User: The target is a phospholipase from Bacillaceae.

Target sequence: MPRKRKDRRIRRPGFCVFPGYRYCGPGCSGPGEPINAVDAACRAHDECYRIKKDYCACDRAFLKRLKKLQTPETQEGRHAHTLYQYMKVQKTFTCF

Starting binder: SADEKFERALEYLAEAFRYARRSRDREKIREYTEKAREVRREMYREGEADGYMLALLESLFRRLEGFL

In silico complex, binder last:
């Protein structure tokens, strides 16, 4: 079986939560610079999970950043709201 | 809208998780999990769910399966 197109780095199982984002979502890990402040918060959260053993603290920090980024007036702010609502539920799991 | 349904599903899932954490009341966990599943089916029927909303909900449903 042939298979490999060796000139590509394929990230098949992951996907990014929002179109154009690079760091928000399972397996959504770049490459490149974050496209906005919400994406940058996602990258920081990914990094926190990778380095720290305290996922609860990572989730709390992420929620704090997302809370400040929420606004109905921009698409970025609406994306922040979606993630904020999701993370409030996830935090109950990681902080339990 | 899809956003409103997503948030409603999340509220039901949050209740299911609270019961799982506090009392382990399987009847209540199942009740709220089923309510969230009904919202997800509604999202499907109306063509409103983007793949990412469904994927986020699915991750939470999978966590709850360990309590049922």

Advisor: All structures and effects on binding here are computed predictions, not measurements.

User: The first step is G51V+L56N, in binder helix 3. G51 grazes the target's F15, and L56 rests against its Y86. What happens?

Advisor: Predicted affinity decreases sharply, and the binder has no reliable placement. Asparagine probably suits the aromatic surface poorly, though valine could also crowd F15. The starting design remains the parent sequence.

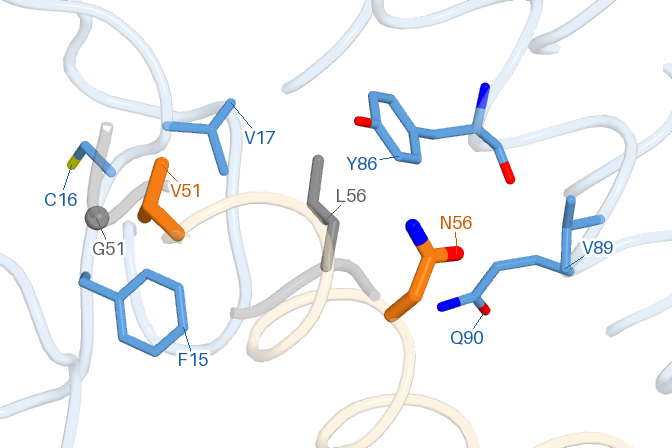
G51V+L56N near target F15, V17 and Y86, with old side chains gray, new ones orange and target residues blue. These views use one predicted model apiece and draw its polar contacts as dashes; the text follows the consensus of the predictions, so the two can differ.

User: What about R63K+G66S? R63 lies against target F93, while G66 has no lasting contact.

Advisor: This is predicted to bind more tightly and becomes the parent sequence. K63 touches target Q90 as well as F93, and S66 stays off the target. Lysine may fit better here, but neither change is tested alone.

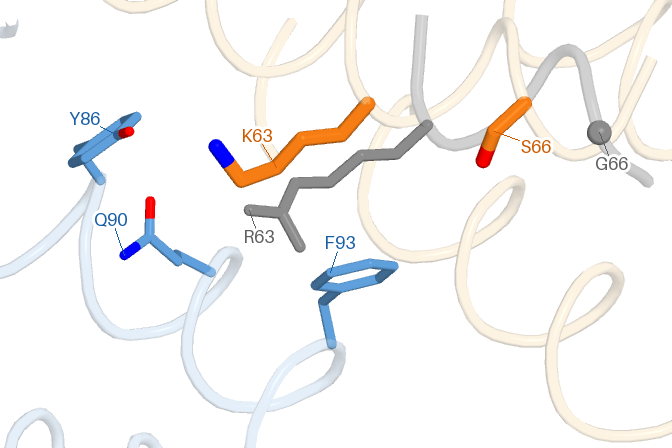
R63K+G66S with target Y86, Q90 and F93.

User: Next is Y52S+S59N. Y52 contacts target V17, F18 and T82, and S59 hydrogen-bonds to target Y86.

Advisor: Predicted affinity increases greatly, and both changes are carried forward. S52 still touches V17 and F18 and adds a hydrogen bond to V17's backbone, while N59 leans on Y86 without the old bond. A small hydroxyl side chain may let the helix settle against the target loop. Binder E7 also reaches target Q85, though binder A55 and L60 lose target F15 and Q90, respectively.

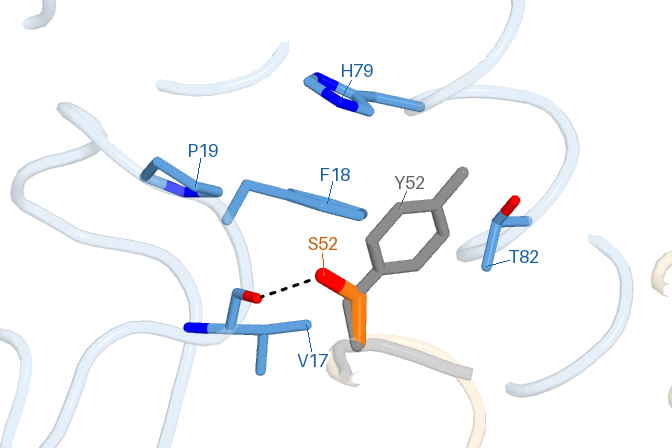
Y52S beside target V17, F18 and T82.

User: And E7F+S52P? E7, in helix 1, hydrogen-bonds to target H81 and touches Q85; S52 bonds to the target's V17 backbone.

Advisor: The variant is expected to be a much weaker binder. The pose shifts, with F7 against target H81, T82 and Q85, P52 against F15 and V17, and binder F67 reaching F96. Neither new side chain can hydrogen-bond, which plausibly outweighs the added nonpolar contact.

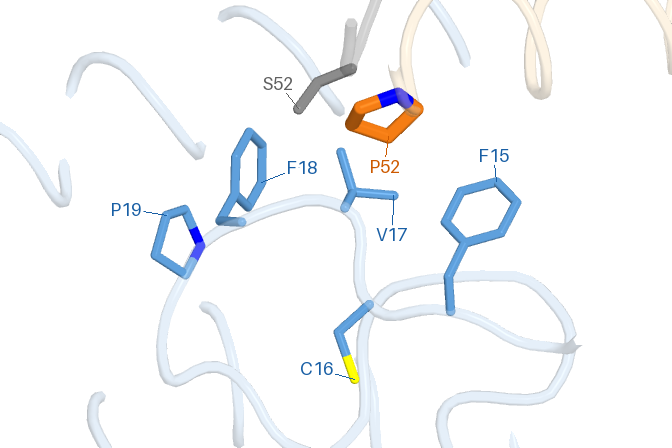
S52P with target F15, V17 and F18.

User: How does R21M+A55W fare? R21 bonds to the backbone of target T92 and touches T92 and F96. A55 makes no consistent contact.

Advisor: Predicted affinity is essentially unchanged, so the parent sequence stays. M21 trades the hydrogen bond for contact with target F93, keeping F96, and W55 covers target F15, V17 and P26. A gain at one site may offset a loss at the other.

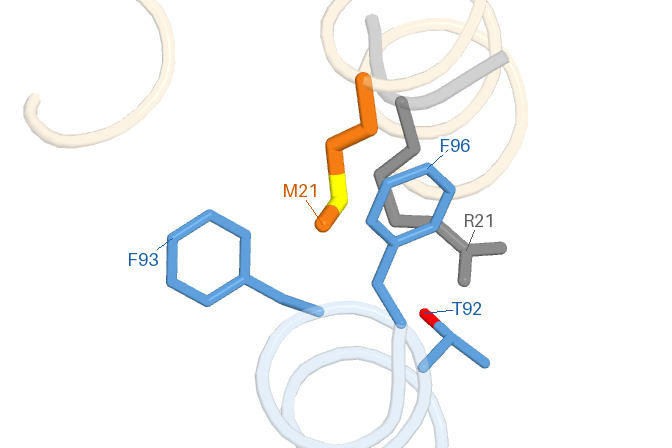
R21M near target T92, F93 and F96.

User: Then E7R+A55M, again replacing the glutamate at target H81 and Q85 and the alanine without a partner?

Advisor: The predicted effect is positive, making this the new parent sequence. R7 lies along Q85, and binder D3 takes over the hydrogen bond to H81. M55 meets target F15 and V17, so the pair probably adds hydrophobic contact while keeping H81 engaged.

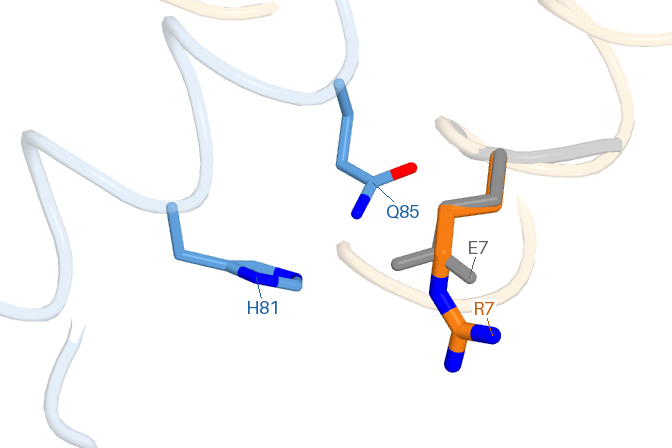
E7R beside target H81 and Q85.

User: What does F6K+N59I do? F6 sits against target T82, and N59 against Y86.

Advisor: It is predicted to bind far more weakly, with no dependable binding mode. Lysine brings charge to a site that held an aromatic ring, and branched isoleucine may fit badly beside Y86. Either could be responsible.

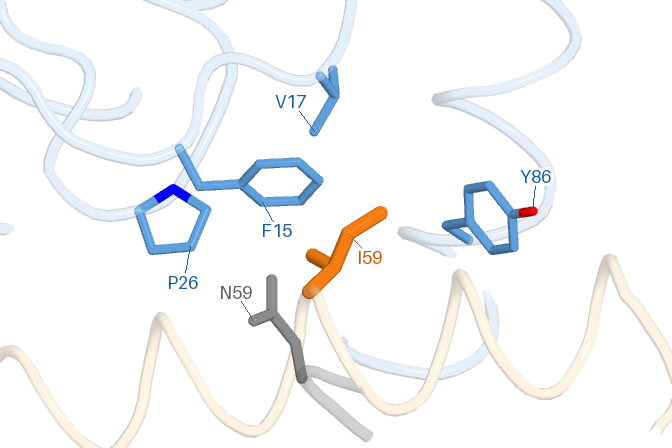
N59I with target F15, V17, P26 and Y86.

User: Consider F17M+M53A. The binder's F17 contacts target V89 and F93, and M53 just brushes T82.

Advisor: Predicted affinity is lower. M17 keeps F93 but loses V89, A53 makes no regular contact, and binder D3's bond to target H81 disappears. The broad phenylalanine ring seems better at spanning two hydrophobic neighbours.

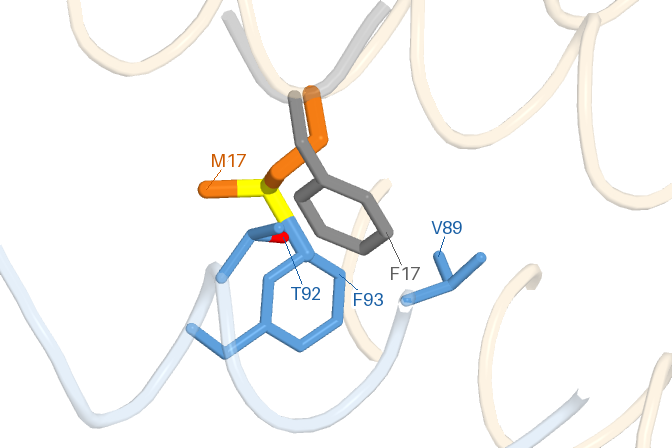
F17M near target V89, T92 and F93.

User: What about L10F+L56F? L10 nestles among target Q85, Y86 and V89, and L56 among V17, L83 and Y86.

Advisor: The predicted effect is strongly negative, and no trustworthy complex emerges. Both leucines sit at the heart of the interface, where there may be too little room for rings.

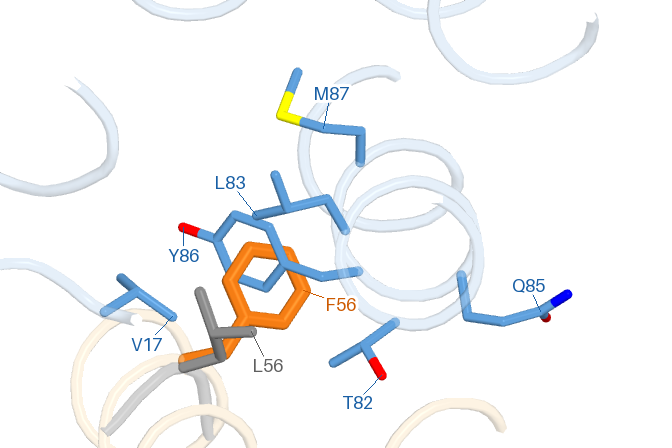
L56F, overlaid on the earlier design's pose, with target V17, L83 and Y86.

User: Next comes R21H+L60N. R21 bonds to the target's T92 backbone and touches F96; L60 contacts target Y86 and V89.

Advisor: Predicted affinity decreases. H21 keeps F96 without the hydrogen bond, and N60 only skims Y86, V89 and Q90, although binder F6 gains target Q85. Since the bond also vanishes with R21M+A55W at no net cost, losing leucine's hydrophobic contact is the likelier cause.

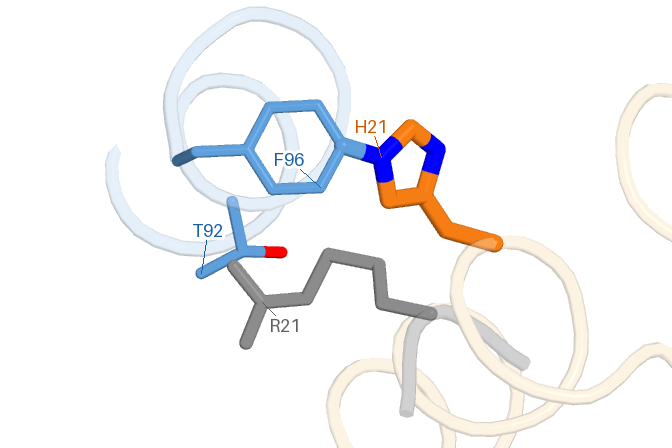
R21H beside target T92 and F96.

User: And S52G+L56I? S52 holds the target's V17 backbone and touches F18, while L56 meets V17, L83 and Y86.

Advisor: This is predicted to bind much more weakly. G52 loses the bond and hardly reaches V17, I56 retains only Y86, and binder A14 comes off target V89. Glycine has no hydroxyl, and isoleucine branches nearer the backbone, so side-chain shape at 56 may matter as much as hydrophobicity.

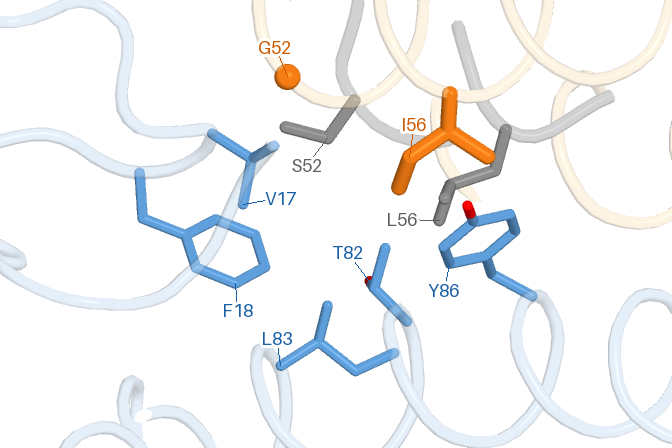
S52G+L56I with target V17, F18, L83 and Y86.

User: How about L10F+K63D? L10 contacts target Q85, Y86 and V89; K63 now only grazes Y86 and Q90.

Advisor: Predicted affinity drops steeply, and the binder's position is uncertain. Crowding by F10 is again plausible, though aspartate may also be unwelcome on this positively charged target.

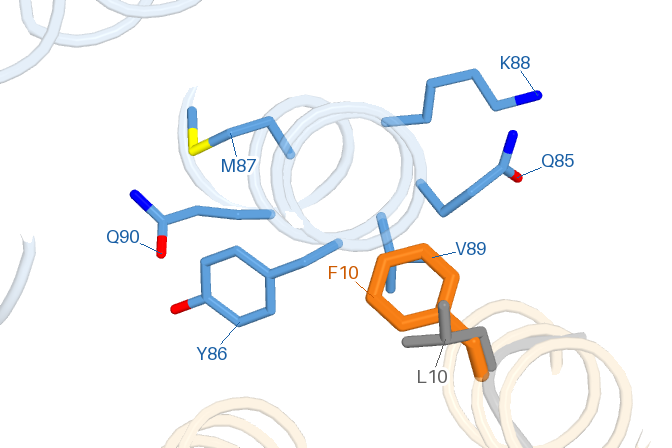
L10F, superimposed on the earlier design's pose, near target Q85, Y86 and V89.

User: What follows from F17M+S52W? Binder F17 spans target V89 and F93, and S52 bonds to target V17 beside F18.

Advisor: A far weaker binder is expected. M17 again keeps only F93, and W52 touches V17, F18 and T82 without the bond, much as the original tyrosine does. Binder R21 and N59 gain hydrogen bonds to the target's C95 backbone and Y86, but binder D3, R7 and L56 lose H81, Q85 and L83, respectively. The bulky ring probably disturbs how the helices sit.

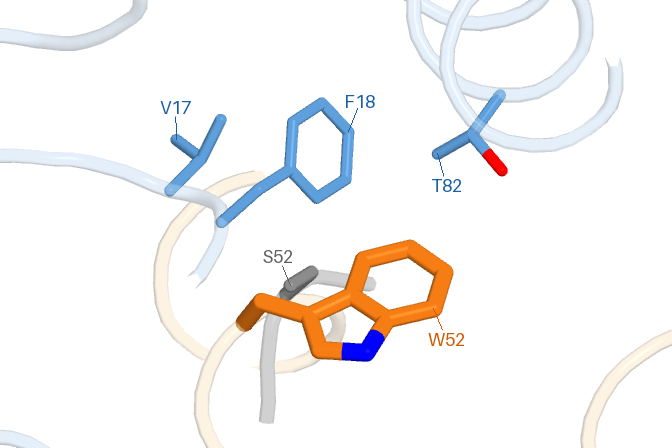
S52W with target V17, F18 and T82.

User: Now M53L+K63E. Both old residues make only light contact, M53 with target T82 and K63 with Y86 and Q90.

Advisor: The predicted effect is negative. L53 still brushes T82, E63 grazes target F93, and binder D3 loses its bond to H81. Charge reversal may contribute, but these faint contacts explain little.

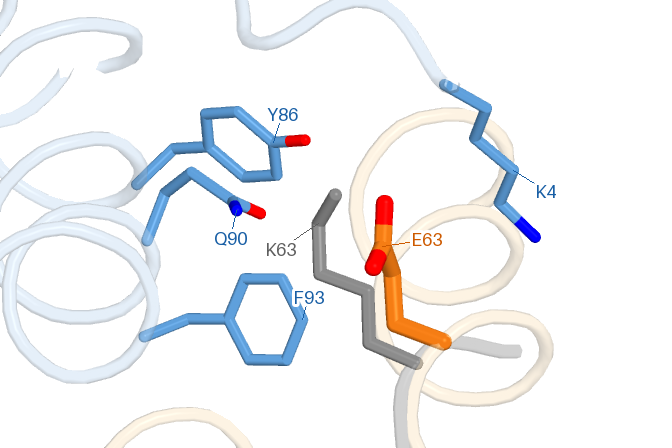
K63E near target K4, Y86, Q90 and F93.

User: And L10F+K63G, replacing the leucine at target Q85, Y86 and V89 and the lysine near Y86 and Q90?

Advisor: Predicted affinity is much lower, with no convincing placement. F10 gives this result with three different partner changes, which points to the ring being too large, although it is never tested alone.

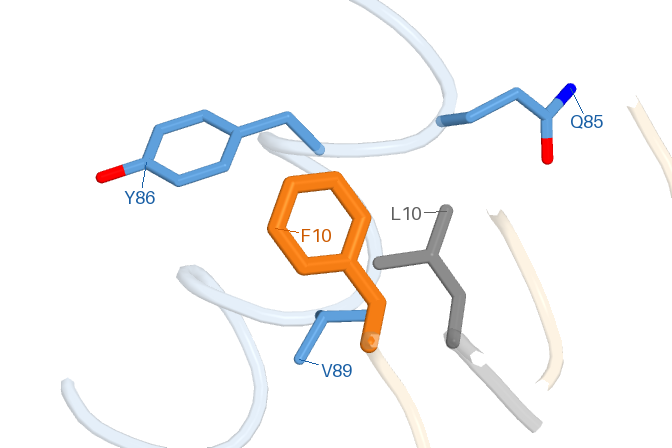
L10F with target Q85, Y86 and V89.

User: What about R21K+S52T? R21 bonds to the target backbone at T92 and touches F96; S52 bonds at V17 and touches F18.

Advisor: The variant is predicted to bind more weakly. K21 bonds to the backbone of F93 instead and touches F93 and F96. T52 keeps serine's contacts, but binder L56 loses target L83, so the extra methyl may nudge helix 3 out of place.

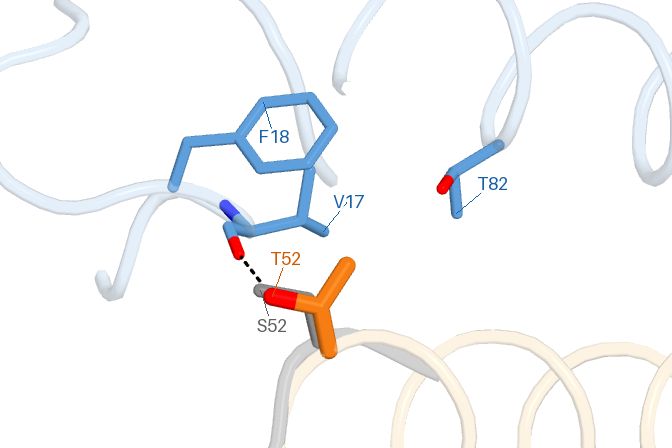
S52T beside target V17, F18 and T82.

User: Then L13F+M55N? L13 lightly touches target V89, and M55 lies over F15 and V17.

Advisor: Predicted affinity falls a long way. F13 gains no further contact, N55 keeps only F15, and binder A14 loses V89. A short polar side chain likely covers the loop's hydrophobic patch poorly, and the ring at 13 may displace its neighbour.

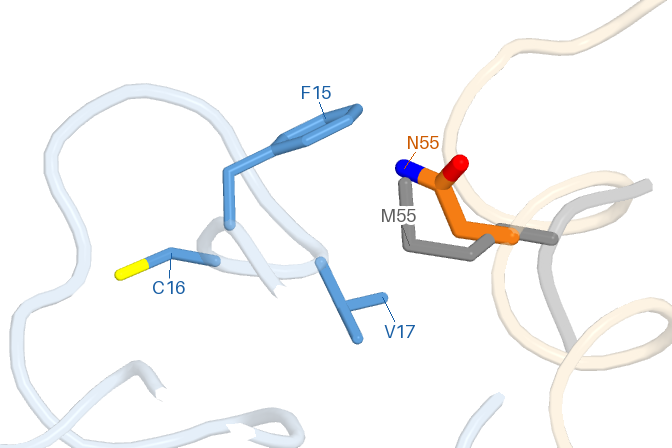
M55N with target F15, C16 and V17.

User: How does M53I+L56S fare? M53 skims target T82, and L56 contacts V17, L83 and Y86.

Advisor: It is expected to be a much weaker binder, and its pose is unresolved. Serine is probably too small and polar to fill leucine's place. Every variant replacing L56 shows a large predicted loss, though each carries a second change.

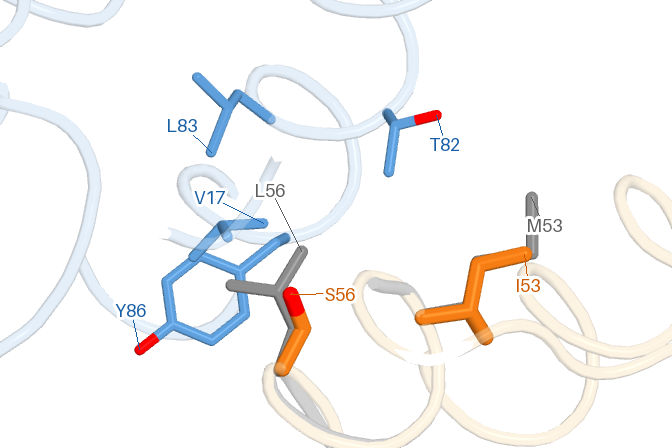
M53I+L56S, overlaid on the earlier design's pose, with target V17, T82, L83 and Y86.

User: And N59A+K63R? N59 rests on target Y86, and K63 grazes Y86 and Q90.

Advisor: Predicted affinity stays about level, so the parent sequence is kept. A59 makes only faint contact with Y86, while R63 returns to target F93. The effects may cancel, or neither position may be very demanding. This hints that S52 matters more than N59 in their shared gain, and leaves lysine's advantage at 63 uncertain.

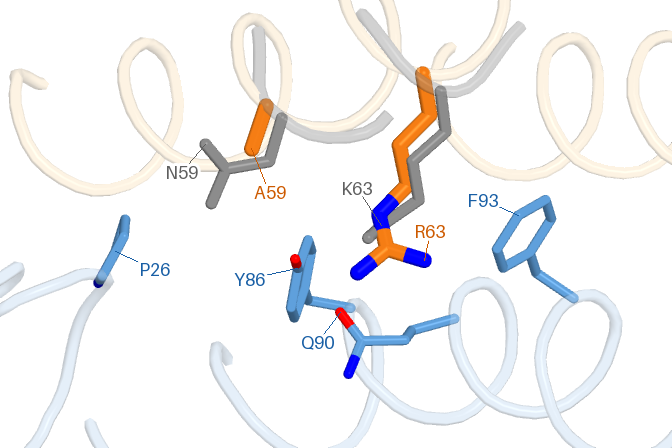
N59A+K63R near target P26, Y86, Q90 and F93.

User: Which design is best overall, and what does this target want?

Advisor: The best carries E7R+Y52S+A55M+S59N+R63K+G66S. It is predicted to bind much more tightly than the starting design, with a confidently modelled interface.

Final binder: SADEKFRRALEYLAEAFRYARRSRDREKIREYTEKAREVRREMYREGEADGSMLMLLENLFRKLESFL

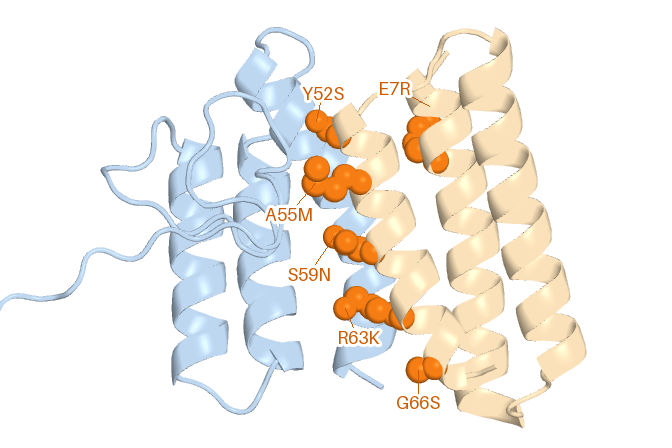
The final complex, with the target pale blue, the binder pale orange and side chains that differ from the start as orange spheres.

Because the changes come in pairs, individual preferences are inferred. The predictions favor a hydrophobic core against the target helix around Y86 and V89, with leucine at binder positions 10, 56 and 60 and phenylalanine at 17 reaching target F93. Binder F6, A14 and F67 extend this surface over target T82, V89 and F93, respectively.

At the target's F15 to F18 loop, they favor serine at 52, small and able to bond to the V17 backbone, and a sizeable nonpolar residue such as methionine at 55. At the edges, binder D3 bonds to target H81, R7 lies along Q85, and R21 reaches the T92 backbone and F96. Asparagine or alanine at 59 and lysine or arginine at 63 appear acceptable.

The predictions argue against rings at 10 and 56, isoleucine at 56, methionine at 17, and polar residues at 55, 56 or 60. They also disfavor bulk, proline, glycine and even threonine at 52 and, more tentatively, acidic residues at 63.